Side-chain substitutions in a nanobody against an Asp23/Gls24 family protein

The target was an Asp23/Gls24 family envelope stress response protein from Bacillota, possibly a single domain of it.

Target sequence: MPSGDTMAQEYVLIQPDHAHLGQIALTKEVFEMIARIACEEEDGVAGLDVGPLKRPVLCKIQDNLLNVHVEVKIKYGSNVSKVCEDLQLKIFQAVLQMTDLKCNLIDIKVAGFAFNAH

Starting nanobody, numbered sequentially along the chain: EVQLQASGGGLVQAGGSLRLSCAASGSPIDDYSTAWYRQSPGKERELVAKSLWGETDYADSVKGRFTISNDAAKNTVDLQMNSLKPEDTAVYYCNAERGVSILTGRRAEDVWGQGTQVTVSS

Structure prediction before any mutation:
């Protein structure tokens, strides 16, 4: 088999076991929740692209590198490039602030637009 | 920029199996969200299975019978179809897509392979 395949991790260790107290780890679900909340809070984002057979937030951890994938609908009339740039920064900053990890990739799919009236 | 070529369709009796393969070139397929869709005459194209980063999802009509998998060594995404029914008769299409990322300068892509016909006889 060709080399270069690496196994995806289900977690990142942030504190290895010392003094027999156990380990501290963050699961990929922690990062997915951070990204989901960032999408829900971002101006210009109407929401996640939810629905049957849709997985609008997914993270991958490989070699302690964090990749984030989100699928969103944008508020109609918004500047898509600006909203996507702002969302990527919000996700990056939220993950960094809460976990001290820097995202390697933040992949945004715009699935469409929505009209978000109150 | 990824390019996709689907193959493996054919005629099979109900209860039989087929394996569809979608060969990718130009980029590693594992960089993409991948999917298989199908379309019967007069119907809309429907999602059959999708995969990203080891997570898979299936339409209810194919759960337990179909399996999507990536093969990084061959740079393919495959659909193993077991216990085929006449209702599975359709043209099958593979799809690869990814979004924009400012961290890598990556642009959005949404690429489709050519269809491959699957026909399941009674």
């Amino acid at each position: 088999m060709p080399s270069g395949d690496t196994m995806a991790q289900e977690y990142v260790l942030i504190q290895p076991d010392h003094a027999h107290l156990g380990q501290i780890a963050l699961t990929k679900e922690v990062f997915e929740m951070i990204a989901r909340i960032a999408c829900e809070e971002e101006d210009g984002v109407a929401g996640l692209d939810v629905g049957p057979l849709k997985r609008p937030v997914l993270c991958k951890i490989q070699d302690n590198l964090l990749n984030v994938h989100v699928e969103v609908k944008i508020k109609y009339g918004s500047n898509v490039s600006k909203v996507c740039e702002d969302l990527q920064l919000k996700i990056f900053q939220a993950v960094l602030q809460m976990t001290d990890l820097k995202c390697n990739l933040i992949d945004i799919k715009v699935a469409g637009f929505a009209f978000n009236a109150h | 920029e990824v390019q996709l070529q689907a193959s493996g369709g054919g005629l099979v009796q109900a209860g039989g199996s087929l394996r569809l393969s979608c060969a990718a070139s130009g980029s590693p397929i594992d960089d993409y969200s991948t999917a298989w869709y199908r379309q019967s005459p007069g119907k809309e194209r429907e999602l059959v299975a999708k995969s990203l980063w080891g997570e898979t999802d299936y339409a209810d009509s194919v759960k337990g019978r179909f399996t999507i998998s990536n093969d990084a060594a061959k740079n393919t995404v495959d659909l193993q179809m077991n216990s085929l029914k006449p209702e599975d008769t359709a043209v099958y299409y593979c799809n690869a897509e990814r979004g924009v990322s400012i961290l890598t300068g990556r642009r959005a892509e949404d690429v489709w392979g050519q269809g491959t016909q699957v026909t399941v006889s009674s």

All structures here were computed rather than measured, so every effect on binding is a prediction.

Round 1 tested Ile102Thr in the binder's CDR3 loop. The isoleucine lay against Glu85 and Gln88 on a target helix, and its backbone hydrogen-bonded to Gln88. The variant ranked worse than the starting design. Threonine touched the same residues and also formed a hydrogen bond to Gln88, so the likely cost was the exchange of nonpolar surface for a hydroxyl group.

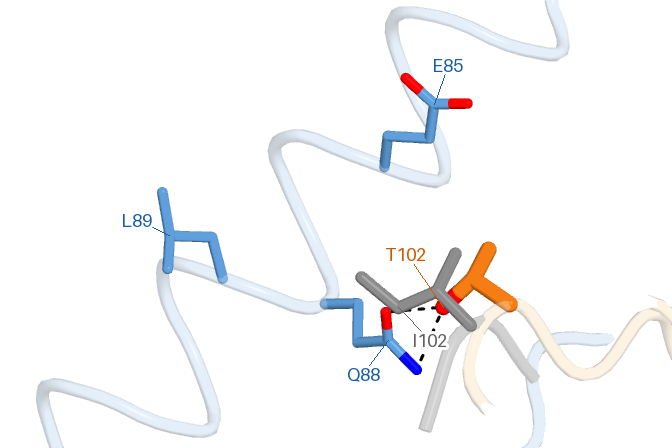
Ile102Thr beside target Glu85, Gln88 and Leu89, with the old side chain in gray, the new one in orange and the target's residues in blue. Throughout, dashed lines are the polar contacts of just the one model drawn; some don't hold up in repeat predictions, and the text doesn't count them.

In round 2 the substitution was Gly99Arg, at a CDR3 residue whose backbone hydrogen-bonded to Asp107 on a target strand. Predicted affinity decreased sharply, and the binder could no longer be placed reliably on the target. Glycine lets a backbone approach its partner closely, and there was probably no room for arginine.

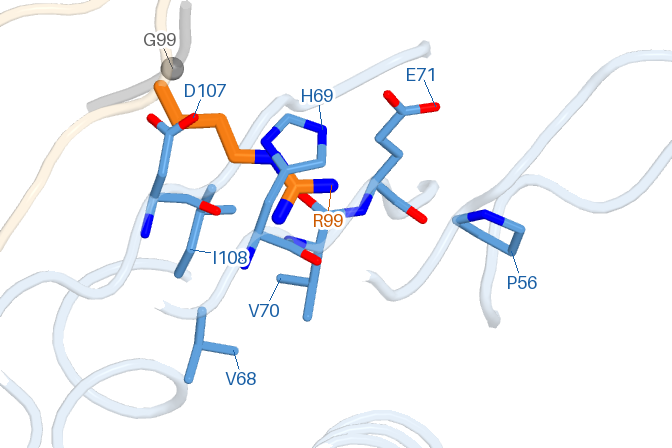
Gly99Arg laid onto the earlier design's pose, near target residues including His69, Glu71, Asp107 and Ile108.

Round 3 introduced Ser101Met in CDR3, where the serine formed a hydrogen bond to the backbone of target Ile106. By the model, this variant was far less likely to bind, and no dependable complex emerged. Methionine is longer and has no hydroxyl, so it probably removed an anchor while crowding the site.

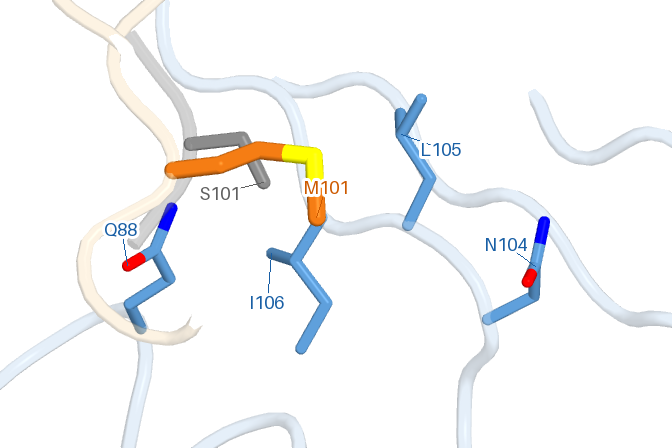
Ser101Met with target Gln88, Asn104, Leu105 and Ile106.

Round 4 moved to CDR2 with Leu52Gln. The leucine rested on Leu58 and His69, both on target strands. The design ranked far worse, and its position on the target became uncertain. Glutamine is similar in size, which suggests that the problem was burying a polar amide against a nonpolar patch.

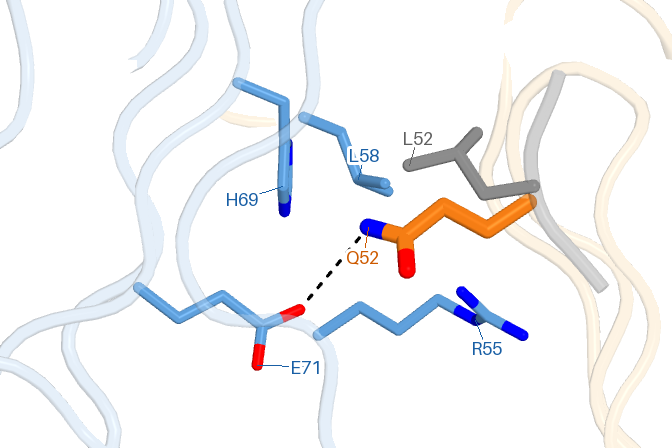
Leu52Gln with target Arg55, Leu58, His69 and Glu71.

Round 5 tried Ala59Pro in CDR2, where the alanine only grazed Leu53 on a target loop. Predicted affinity increased, and this variant became the best design so far. Proline made firm contact with that leucine. Its ring probably supplied the nonpolar surface needed to close the gap, and it may also have stiffened the backbone.

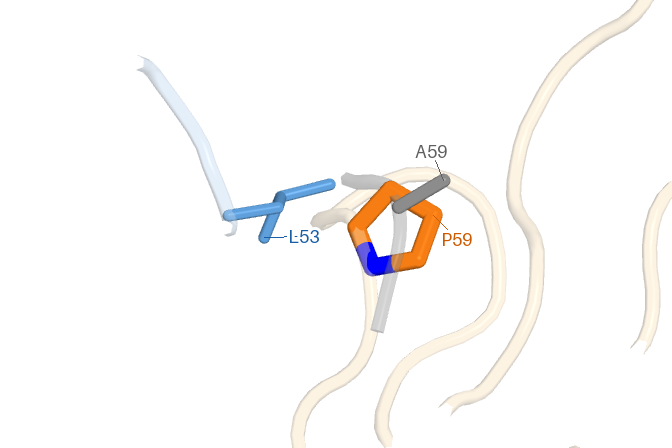
Ala59Pro next to target Leu53.

Round 6 applied Ile102Val to the Pro59 design, shortening the side chain that lay on target Glu85 and Gln88. The ranking was essentially unchanged, and isoleucine stayed. Valine preserved both the packing and the backbone hydrogen bond. Since valine and threonine have nearly the same shape, the comparison with round 1 suggests that nonpolar character mattered more here than length.

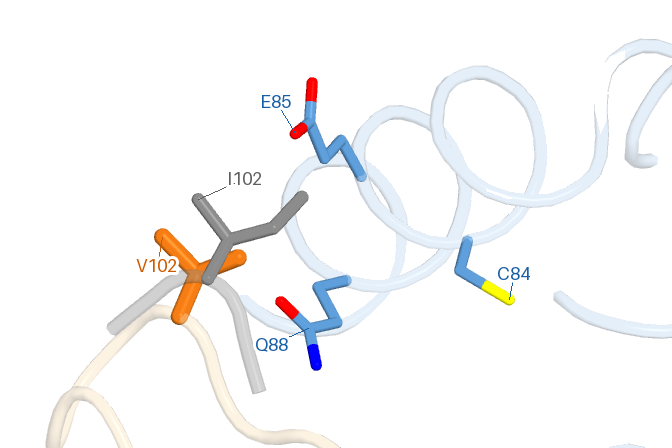
Ile102Val with target Cys84, Glu85 and Gln88.

Gly99Ser, in round 7, added a small side chain where the binder's backbone bonded to target Asp107. The variant ranked far worse than the best design so far and gave no trustworthy binding pose. With serine as poorly tolerated as arginine, the position probably required either glycine's lack of a side chain or its unusual backbone freedom.

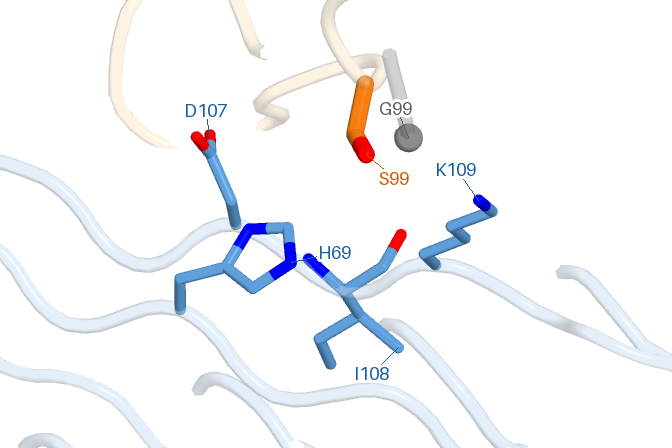
Gly99Ser with target His69, Asp107, Ile108 and Lys109.

Round 8 tested Ile102Gln, again at the contact with target Glu85 and Gln88. The model judged this variant less likely to bind. Glutamine kept the same partners and the backbone hydrogen bond, so the contacts alone did not explain the decline. Both polar replacements had now lost ground, however, consistent with a preference for hydrocarbon against the carbon-rich stems of these target side chains.

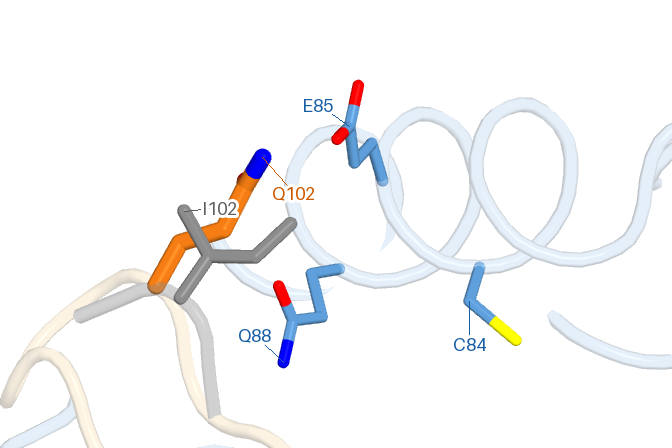
Ile102Gln with target Cys84, Glu85 and Gln88.

In round 9, Val100Phe enlarged a CDR3 residue whose backbone hydrogen-bonded to target Gln88 and to the backbone of target Ile108. Predicted affinity held about steady, and valine was retained. Phenylalanine kept the bond to Gln88 and leaned on that residue, but the bond to Ile108 disappeared. The gain and the loss may have roughly cancelled.

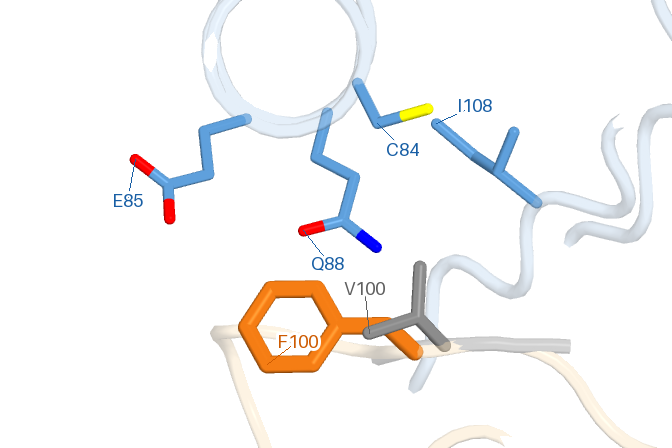
Val100Phe with target Cys84, Glu85, Gln88 and Ile108.

Round 10 combined Trp53Tyr, Ile102Thr and Leu103Tyr. The CDR2 tryptophan covered target Leu58, Cys59, Lys60, Asn67, Val68 and His69. In CDR3, Ile102 lay on the target helix, and Leu103 nestled against target Phe92, Cys103, Leu105 and Ile106. The combination ranked far worse, with no reliable placement of the binder. Each substitution brought a hydroxyl to a packing contact, a plausible shared cause. Thr102 had already been unfavorable alone, but the effects of the tyrosines could not be separated.

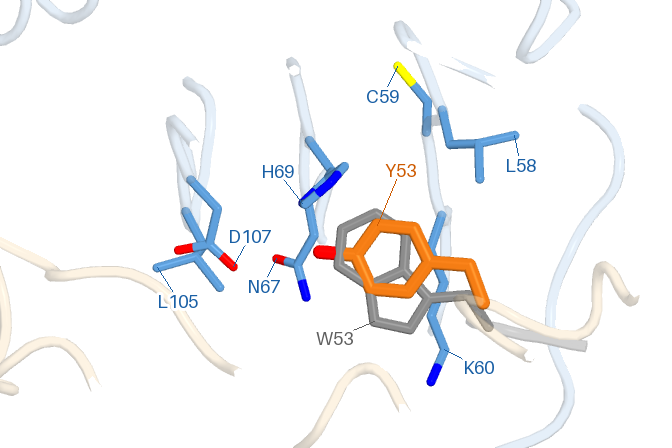
Trp53Tyr with target residues including Leu58, Lys60, Asn67 and His69.

Round 11 made the CDR2 substitution Glu55Trp. The glutamate formed a salt bridge with target Lys28 and lay along target Arg55 and Leu58. By the model, the variant was more likely to bind, and it became the best design so far. Tryptophan gave up the salt bridge and spread over target Lys54, Arg55 and Leu58. An indole ring suits both leucine and the long stems of basic residues, and this packing probably outweighed an exposed ion pair.

Other contacts shifted too. Binder Asp57 traded its salt bridge with target Arg55 for contact with target Leu53, while binder Lys50 lost its hydrogen bond to the Leu53 backbone and came near the like charge of target Lys109. Binder Val100 released its bond to target Gln88 and settled against target Ile108.

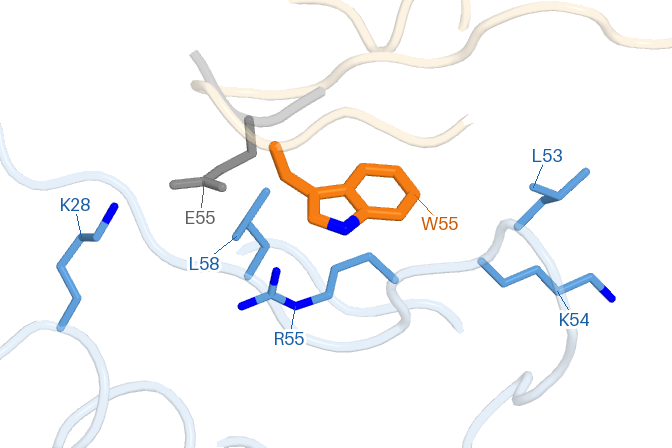
Glu55Trp with target Lys28, Leu53, Lys54, Arg55 and Leu58.

Round 12 tested Arg107Pro on the design carrying Trp55 and Pro59. This CDR3 arginine had no lasting contact with the target. The variant ranked about the same and was not kept. Proline also stayed clear of the target, which probably explains the tolerance. The backbone bond from binder Ile102 to target Gln88, missing in the best design so far, reappeared without evident benefit.

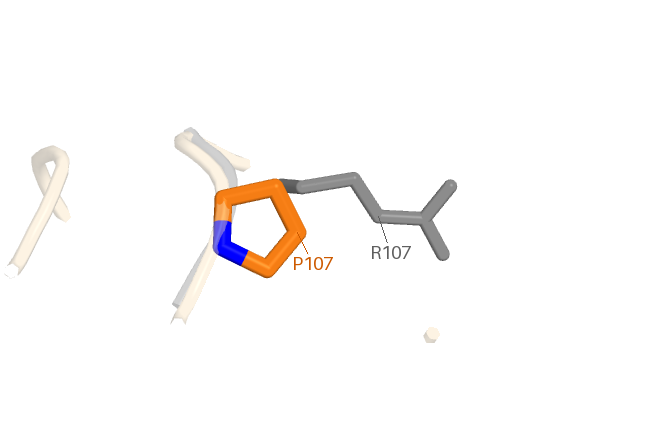
Arg107Pro, with no target residue close enough to be drawn.

Round 13 brought together Pro59Ala, Val100Ile and Thr104Ser. The proline sat on target Leu53, the valine touched and backbone-bonded to target Ile108, and the CDR3 threonine only brushed target Asn104 and Leu105. Predicted affinity hardly moved, so none was carried forward. Alanine loosened the Leu53 contact, isoleucine kept the backbone bond while reaching target Cys84, and serine remained peripheral. Given round 5, losing the proline may have been offset elsewhere, but the individual effects were unresolved.

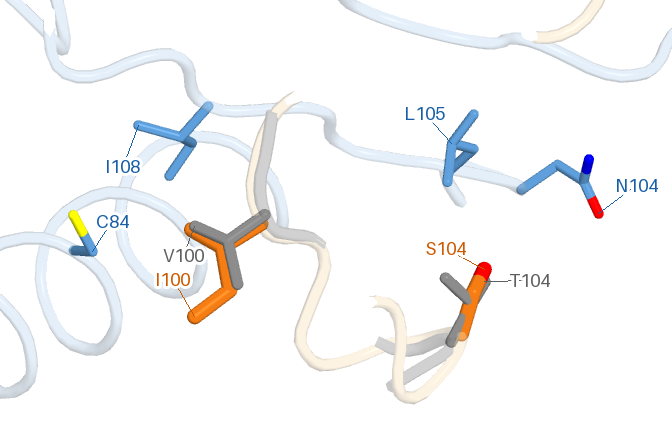
Val100Ile and Thr104Ser with target Cys84, Asn104, Leu105 and Ile108.

In round 14, Val100Pro replaced the valine that packed and paired its backbone with target Ile108. There was a large decrease in predicted affinity. Proline made only faint contact with target Asp107 and Ile108, and binder Gly99 and Ser101 lost their hydrogen bonds as well. A new salt bridge from binder Arg106 to target Asp107 and the restored bond from binder Lys50 to target Leu53 did not compensate. Proline lacks a backbone NH, but phenylalanine had lost the Ile108 bond without penalty, so distortion of the whole segment was the likelier cause.

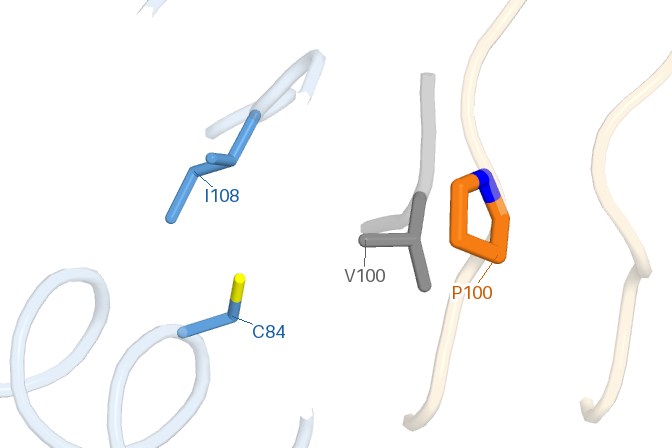
Val100Pro with target Cys84 and Ile108.

Round 15 examined Asp110Asn, at a CDR3 position with no consistent target contact. The variant was about as likely to bind, by the model, and aspartate stayed. Asparagine made no steady contact either. Contacts around binder residues 100 to 103 shuffled, but the charge at this outlying position appeared unimportant.

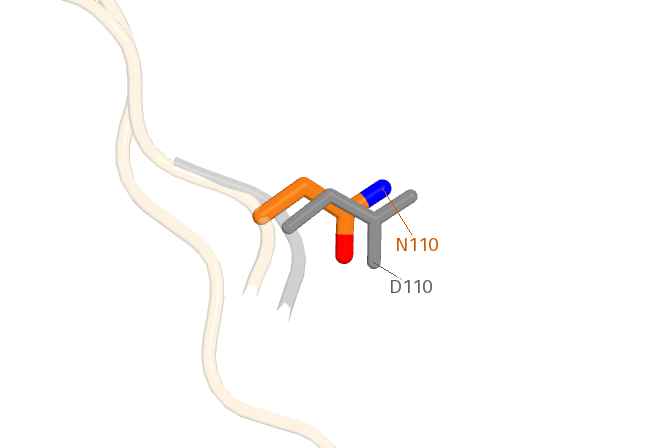
Asp110Asn, with no target residue near enough to be shown.

Round 16 tried Leu52Ile at the contact with target Leu58 and His69. It ranked level with the best design so far and was not adopted. Isoleucine held the same partners, while the neighboring binder Trp53 left target Cys59 and picked up target Leu105 and Asp107. Set beside the glutamine result, this suggested that the site needed a nonpolar side chain but accepted either branching pattern.

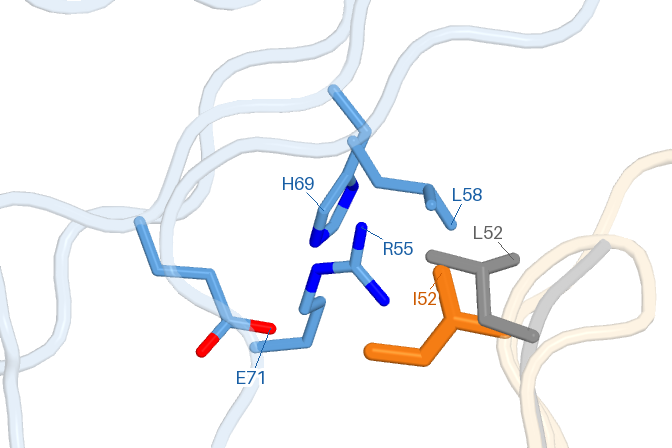
Leu52Ile with target Arg55, Leu58, His69 and Glu71.

Round 17 combined Trp53Tyr, Trp55Asp and Ser101Phe. Binder Trp53 spanned the target surface from Leu58 to His69, Trp55 covered target Lys54, Arg55 and Leu58, and Ser101 bonded to the target's Ile106 backbone. The variant ranked far worse, and no convincing complex was modeled. Phenylalanine may have repeated methionine's problem at position 101, while the other substitutions reduced aromatic surface. No single one could be blamed.

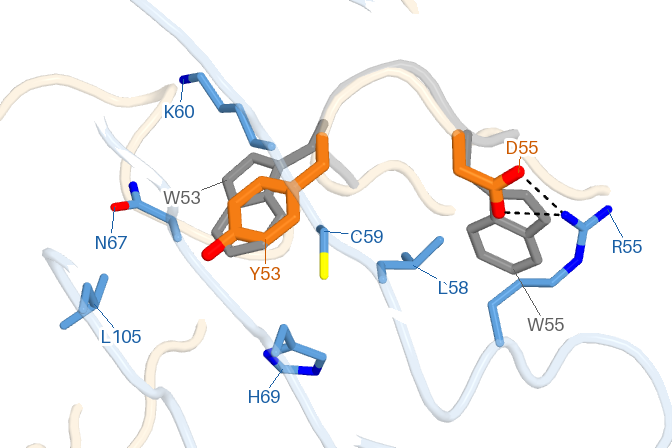
Trp53Tyr and Trp55Asp with target residues including Arg55, Leu58, Lys60 and His69.

Round 18 tested Tyr58Val in CDR2, where the tyrosine only skimmed target Leu53. Predicted affinity stayed much the same, and tyrosine was retained. Valine's contact was equally marginal, so the aromatic ring had probably contributed little. CDR3 contacts again rearranged around target Gln88 without a net effect.

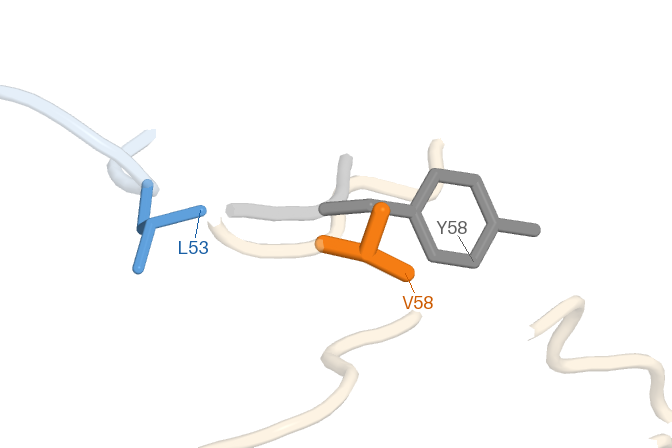
Tyr58Val next to target Leu53.

Round 19 joined Leu52Ile, Ile102Val and Thr104Val. In the best design so far, Leu52 rested on target Leu58 and His69, Ile102 lay on target Cys84 and Glu85, and Thr104 made only light contact with target Asn104 and Leu105. The combination ranked better and was kept. Ile52 held the same partners, Val102 touched Glu85 and bonded through its backbone to Gln88, and Val104 now packed against Leu105. Binder Trp53 shifted as in round 16, and binder Leu103 regained target Phe92. Replacing threonine's hydroxyl with a methyl beside a leucine was a plausible source of the gain, since the other substitutions had each been neutral. Thr104Val was never tested alone, however, so the credit belonged to the combination.

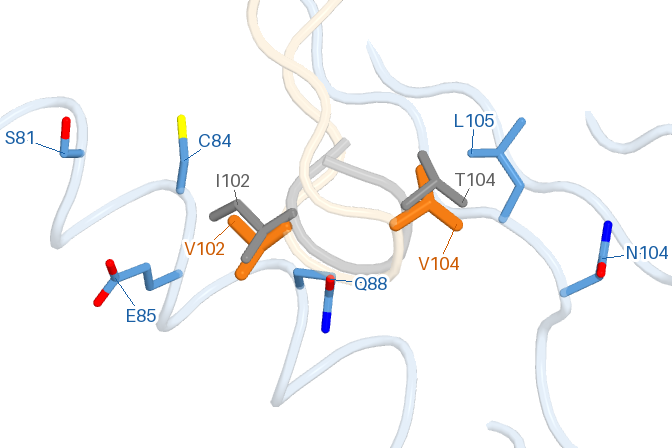
Ile102Val and Thr104Val with target residues including Glu85, Gln88, Asn104 and Leu105.

The round 19 design was the best overall. It carried Leu52Ile, Glu55Trp, Ala59Pro, Ile102Val and Thr104Val, had a confidently predicted interface, and ranked far better than the starting nanobody.

Final sequence: EVQLQASGGGLVQAGGSLRLSCAASGSPIDDYSTAWYRQSPGKERELVAKSIWGWTDYPDSVKGRFTISNDAAKNTVDLQMNSLKPEDTAVYYCNAERGVSVLVGRRAEDVWGQGTQVTVSS

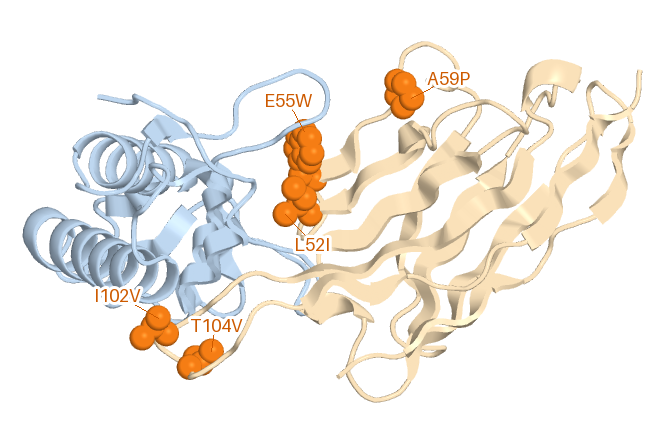
The whole final complex, with the target in pale blue, the binder in pale orange and the side chains that differ from the start as orange spheres.

In CDR2, the predictions favored nonpolar and aromatic coverage: leucine or isoleucine at binder position 52 against target Leu58 and His69, tryptophan at 55 across target Lys54, Arg55 and Leu58, and proline at 59 on target Leu53. Binder Trp53 made broad contact and appeared worth keeping, although it was only replaced in combinations.

In CDR3, they favored close backbone contact with the target strand from Ile106 to Ile108. That meant glycine at binder position 99, serine at 101, and a nonpolar residue with a backbone NH at 100. Isoleucine or valine suited position 102 against the target helix. The best design also placed Leu103 and Val104 on target Leu105 and kept a salt bridge from binder Glu97 to target Lys109, though none of these was tested alone. Binder positions 58, 107 and 110 tolerated the changes tried. The predictions argued against adding a side chain at 99, proline at 100, bulk at 101, and polar groups at 52 or 102.